Designing a nanobody against a Copia-like domain from Trametes

A tryptophan sits on a helix of the target, near a phenylalanine, in an aromatic patch bordered by charged residues and loops. The target is a retrotransposon Copia-like N-terminal domain-containing protein from Trametes, possibly a single domain of it, and the binder is a nanobody. All structures and binding effects here are computed, not measured.

Target sequence: MAQSLDFPEMLLWPDYMHLLGHSNWSGWKRRIRLVCETRGLLAHLDGSTPRPMQSAAHAAQVEVWKRNDSWLRFLLAWNIANKVDISVEGIPAADIWHQLLVKYDRI

Starting nanobody: QVQLQESGGGLVQAGGSLRLSCAASGNTFSIRGMGWYRQAPGKEREFVAAIITEDLKAYADSVKGRFTISRDNAKNTVYLQMNSLKPEDTAVYYCASDSLDYWGQGTQVTVSS

Numbering runs sequentially along each chain, without an antibody scheme. In the starting model, the binder's CDR2 covers the target's Phe74 and Trp78, CDR1 reaches Asn82, and CDR3 lies by Trp78 and Asp15. Each design alters the reference, the best nanobody so far.

With A50L+L56F+S99D, predicted binding is greatly weakened relative to the reference. No reliable pose emerges. The binder's Ala50 and Leu56 both lie against the target's Phe74, so larger side chains may crowd it, while Asp99 would bring a negative charge toward the target's Asp15.

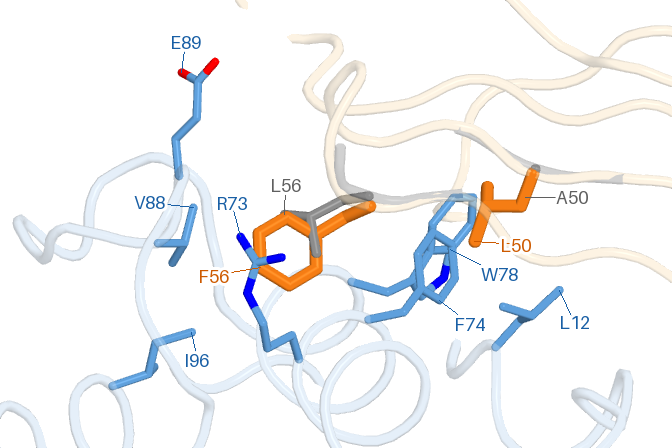
L56F and A50L laid onto the earlier pose near target Arg73, Phe74 and Trp78, with old side chains gray, new ones orange and target residues blue. Dashes in these pictures mark polar contacts in a single prediction; the text goes by what most predictions agree on, which may be fewer bonds.

The I52A+D55S+A58G variant shows sharply reduced binding in the prediction. The model cannot place it with confidence. In the reference, Ile52 covers the target's Phe74, Ala77 and Trp78, Ala58 meets Phe7 and Phe74, and Asp55 forms a salt bridge with Arg73. Trimming all three probably sacrifices both nonpolar burial and charge pairing.

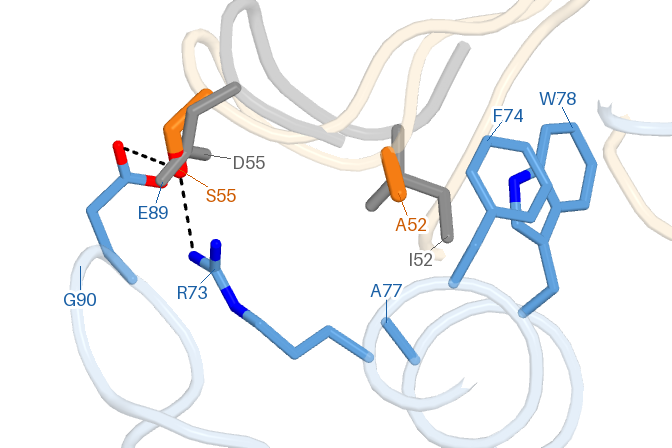
D55S and I52A with target Arg73, Phe74, Ala77 and Trp78.

R32F+G33V+D98Y gives a large loss of predicted affinity. Its position on the target is unresolved. Phenylalanine cannot reproduce the hydrogen bonds from Arg32 to the target's Asn82 and the backbone of Ala77, Ile80 and Ala81. The other two changes add bulk beside Trp78, where room may be limited.

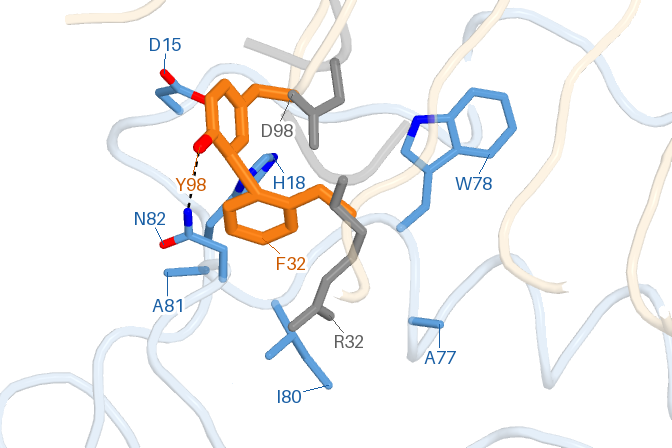
R32F and D98Y with target Ala77, Trp78, Ile80 and Asn82.

For F29Q+R32E+Y59F, the interface is expected to bind much worse. There is again no dependable pose. The binder's Phe29 and Tyr59 only graze the target, so suspicion falls on Glu32, which puts a negative charge where arginine donated hydrogen bonds to the target's backbone.

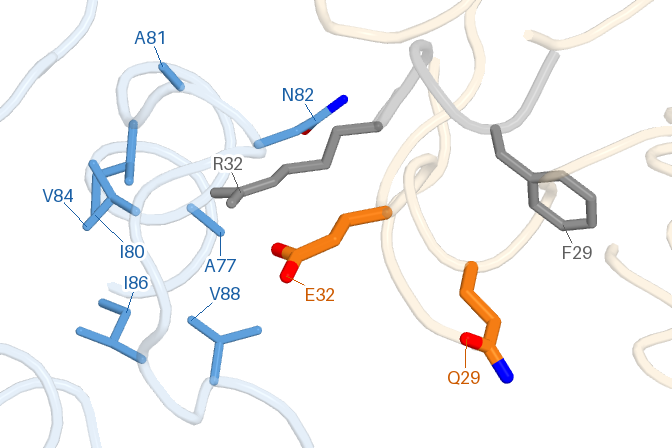
R32E and F29Q with target Ala77, Ile80, Ala81 and Asn82.

The computed outlook for I51F+D55T+K57I is strongly negative. No convincing complex forms. Threonine cannot replace the salt bridge from Asp55 to the target's Arg73. The binder's Ile51 and Lys57 have little contact to lose, though replacing them could reshape CDR2.

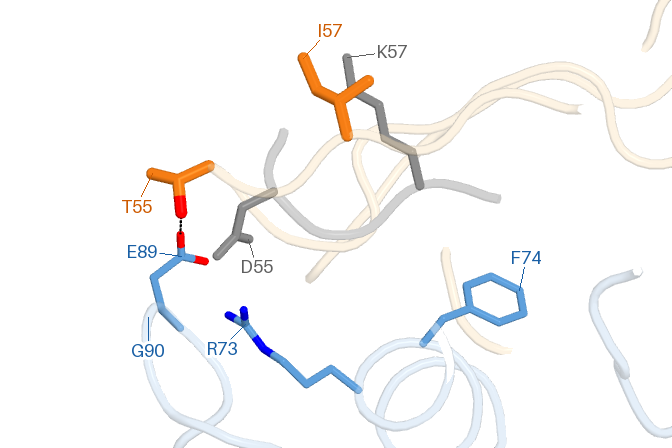
D55T and K57I with target Arg73, Phe74 and Glu89.

The prediction for M34I+T53I+A58K against the target is a large loss. The pose is too uncertain to inspect. Ala58 fits against the target's Phe7 and Phe74, a plausible misfit for a long, charged lysine. Ile53 also removes a hydroxyl near the target's Glu89, while Met34 only brushes Trp78.

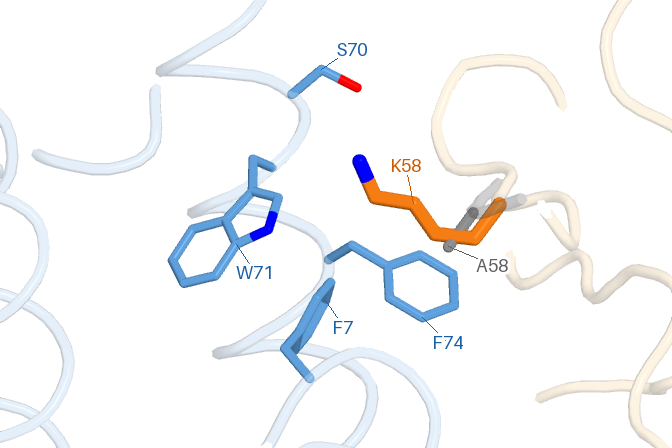
A58K with target Phe7, Ser70, Trp71 and Phe74.

With G33D+D55V+L100S, modelled binding falls far below the reference. No placement is trustworthy. Valine gives up the charge that pairs with the target's Arg73, and Asp33 introduces one near Trp78. The binder's Leu100 had only a marginal contact with the target's Leu12.

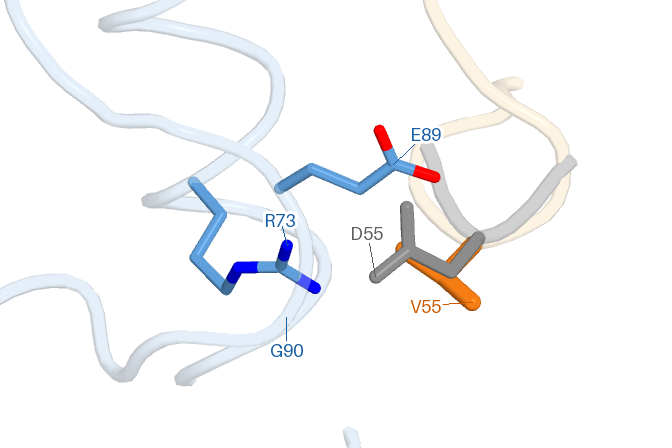
D55V laid onto the earlier pose near target Arg73, Glu89 and Gly90.

The R32K+Y59R+D98N variant shows improved predicted binding. Tyr59 scarcely reached the target, but Arg59 lies along its Ser4, Leu5 and Asp6, forms a salt bridge with Asp6, and pairs backbone to backbone with Leu5 and Phe7. The binder's Lys57 also joins this pairing at Leu5. Asn98 keeps the contact with the target's Trp78 and adds a hydrogen bond to its backbone.

Lys32 stays against the target's Asn82 but gives up arginine's wider hydrogen bonding, so that network is evidently dispensable here. The new grip on the target's N-terminal segment is a likely source of the gain, although no change is tested alone. All three are carried into the new reference.

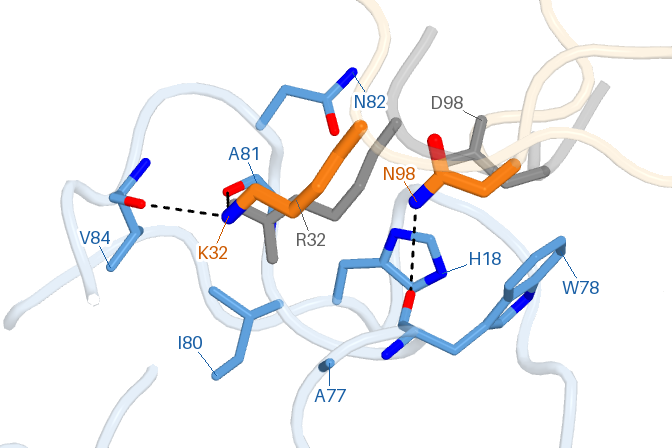
R32K and D98N with target Ala77, Trp78, Ile80 and Asn82.

G35V+D55A+L56I brings a steep drop in predicted affinity. Val35 now packs against the target's Trp78, and Ile56 adds Ala77 and Val88 to leucine's contacts with Arg73 and Phe74. However, Ala55 loses the Arg73 salt bridge, and hydrogen bonds from the binder's Lys32 and Asn98 disappear. The extra nonpolar contact apparently does not repay these losses.

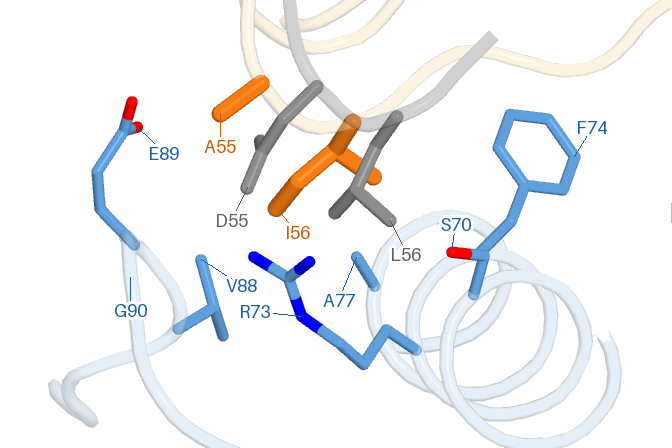
L56I and D55A with target Arg73, Phe74, Ala77 and Val88.

For T53S+A58G+R59Y, the modelled interface binds worse. Restoring Tyr59 removes the salt bridge to the target's Asp6 and that position's backbone pairing. Gly58 barely reaches the target's Phe7 and Phe74, and Ser53 loses touch with Glu89. The result fits a role for Arg59, but the two missing methyl groups may also count.

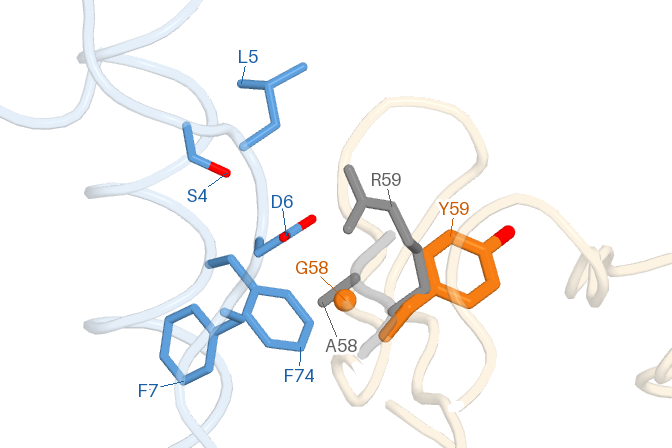
R59Y and A58G with target Leu5, Asp6, Phe7 and Phe74.

The predicted outlook for L56Q+R59Y+S99P is very poor. Polar Gln56 only skims the target's Arg73 and Phe74, where leucine packed, and Tyr59 makes no lasting contact. Pro99, like the serine it replaces, hardly meets the target. The binder's Leu100 gains a backbone hydrogen bond to the target's Asp15, but framework Phe47 lets go of Glu9, suggesting a wider disturbance.

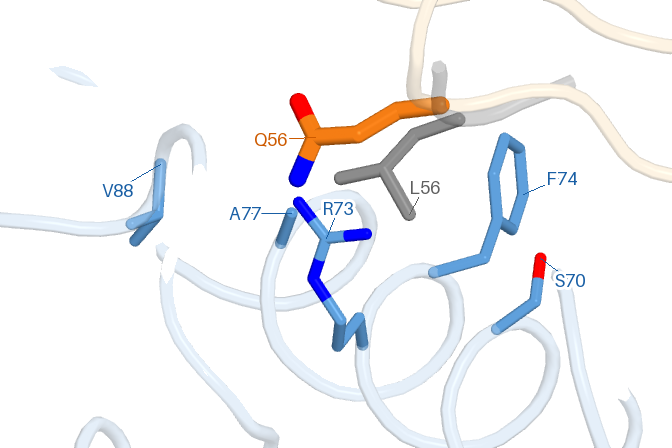
L56Q with target Arg73, Phe74, Ala77 and Val88.

The computed call for A50K+I52N+N98S is a major loss. The model settles on no credible pose. Lys50 and Asn52 put charged and polar groups where alanine and isoleucine covered the target's Trp78, which is probably costly to bury. Ser98 also removes the amide that hydrogen-bonded to its backbone.

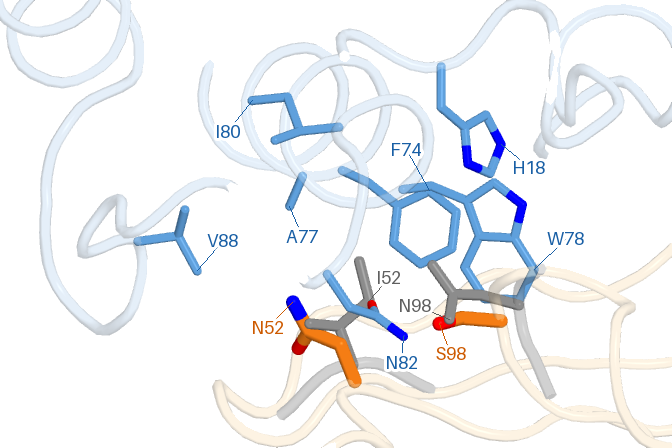
I52N and N98S laid onto the earlier pose near target Phe74, Ala77 and Trp78.

With S30V+K57S+D101R, predicted binding improves relative to the reference. Asp101 sat near the target's like-charged Asp15, whereas Arg101 forms a salt bridge with it. Ser57 hydrogen-bonds to the target's Ser4, where lysine only packed, and keeps the backbone pairing with Leu5. Val30 preserves a backbone hydrogen bond to the target's Asn82.

Nearby, the binder's Ala58 gains contact with Leu5, though Arg59 loses its backbone bond to Phe7. Turning repulsion into attraction is an appealing explanation, but the credit cannot be divided. All three changes enter the reference.

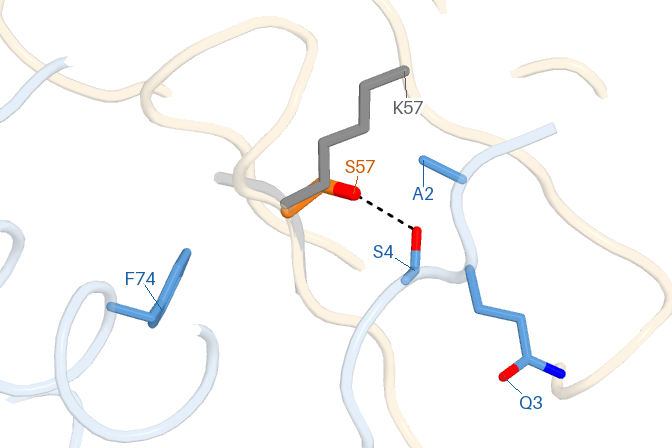
K57S with target Ala2, Gln3, Ser4 and Phe74.

The I52F+S57K+N98G variant shows reduced binding in the model. Phe52 touches the target's Ala77 and Val88 but abandons Phe74 and Trp78, so a ring seems to fit less well than isoleucine. Lys57 forfeits the hydrogen bond to the target's Ser4, and Gly98 loses both packing and hydrogen bonding at Trp78.

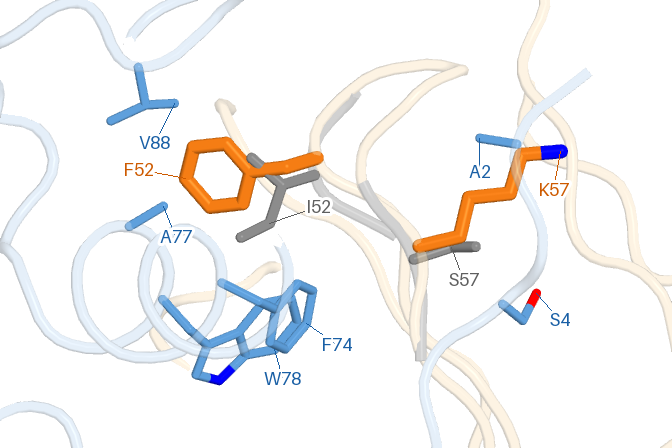
S57K and I52F with target Ser4, Phe74, Trp78 and Val88.

M34I+A58G+S99L lowers the predicted affinity. Ile34 and Leu99 remain as marginal to the interface as their predecessors. The clearest difference is at Gly58, which lacks alanine's packing against the target's Leu5, Phe7 and Phe74. That methyl group probably matters, since binding is predicted to fall even as Arg59 regains its backbone bond to Phe7.

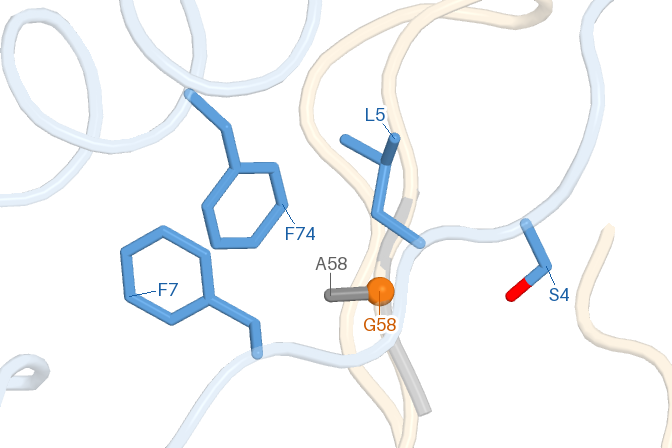
A58G with target Ser4, Leu5, Phe7 and Phe74.

For F29Y+R59S+N98S, the interface is predicted to bind far worse. Ser59 still pairs with the target's backbone at Leu5, and now Phe7, but loses the Asp6 salt bridge. Ser98 touches the target's Trp78 without asparagine's hydrogen bond, and the binder's Ser57 releases Ser4. Tyr29 gains a backbone hydrogen bond to the target's Asn82, yet backbone bonds appear unable to replace the lost side-chain interactions.

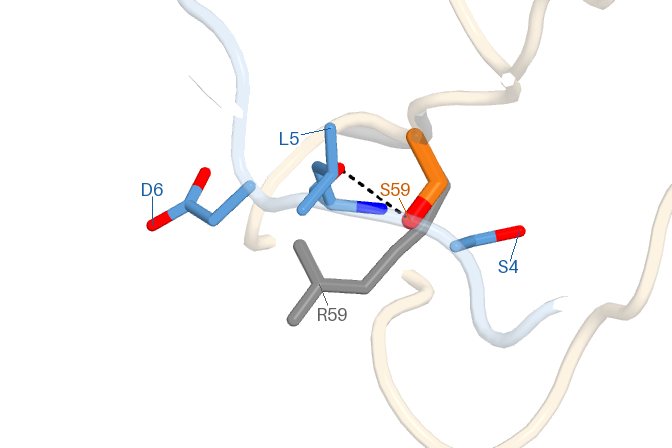
R59S with target Ser4, Leu5 and Asp6.

The best design overall carries S30V+R32K+K57S+Y59R+D98N+D101R. It is predicted to bind far better than the starting nanobody, with moderate confidence in the modelled interface.

Final nanobody: QVQLQESGGGLVQAGGSLRLSCAASGNTFVIKGMGWYRQAPGKEREFVAAIITEDLSARADSVKGRFTISRDNAKNTVYLQMNSLKPEDTAVYYCASNSLRYWGQGTQVTVSS

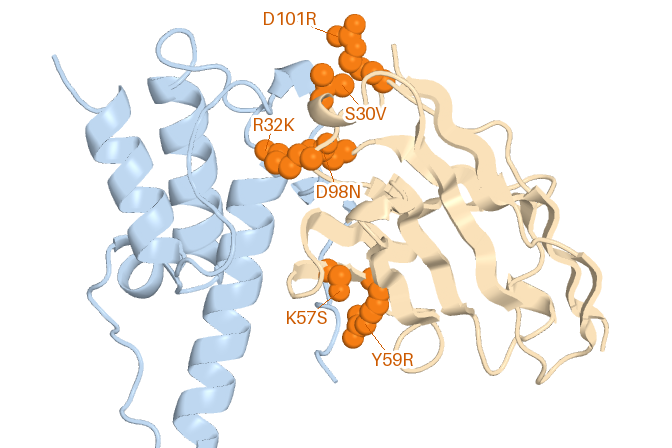
The whole final complex, with the target pale blue, the binder pale orange and side chains that differ from the start as orange spheres.

The predictions favor a compact nonpolar center over the target's Phe74 and Trp78, supplied by the binder's Ala50, Ile52, Leu56 and Ala58. Around it they favor complementary charges: binder Asp55 for target Arg73, Arg59 for Asp6, and Arg101 for Asp15. Small polar side chains complete the fit, with Ser57 bonding to the target's Ser4 and Asn98 to the backbone of Trp78, while CDR1 holds Asn82 and framework Phe47 rests on Glu9 and Leu12.

Because the changes come in groups, these preferences are inferences. They argue against enlarging the central side chains, making them polar or trimming them away, and against removing the charges that face the target's Arg73 and Asp6 or placing an acid beside its Asp15.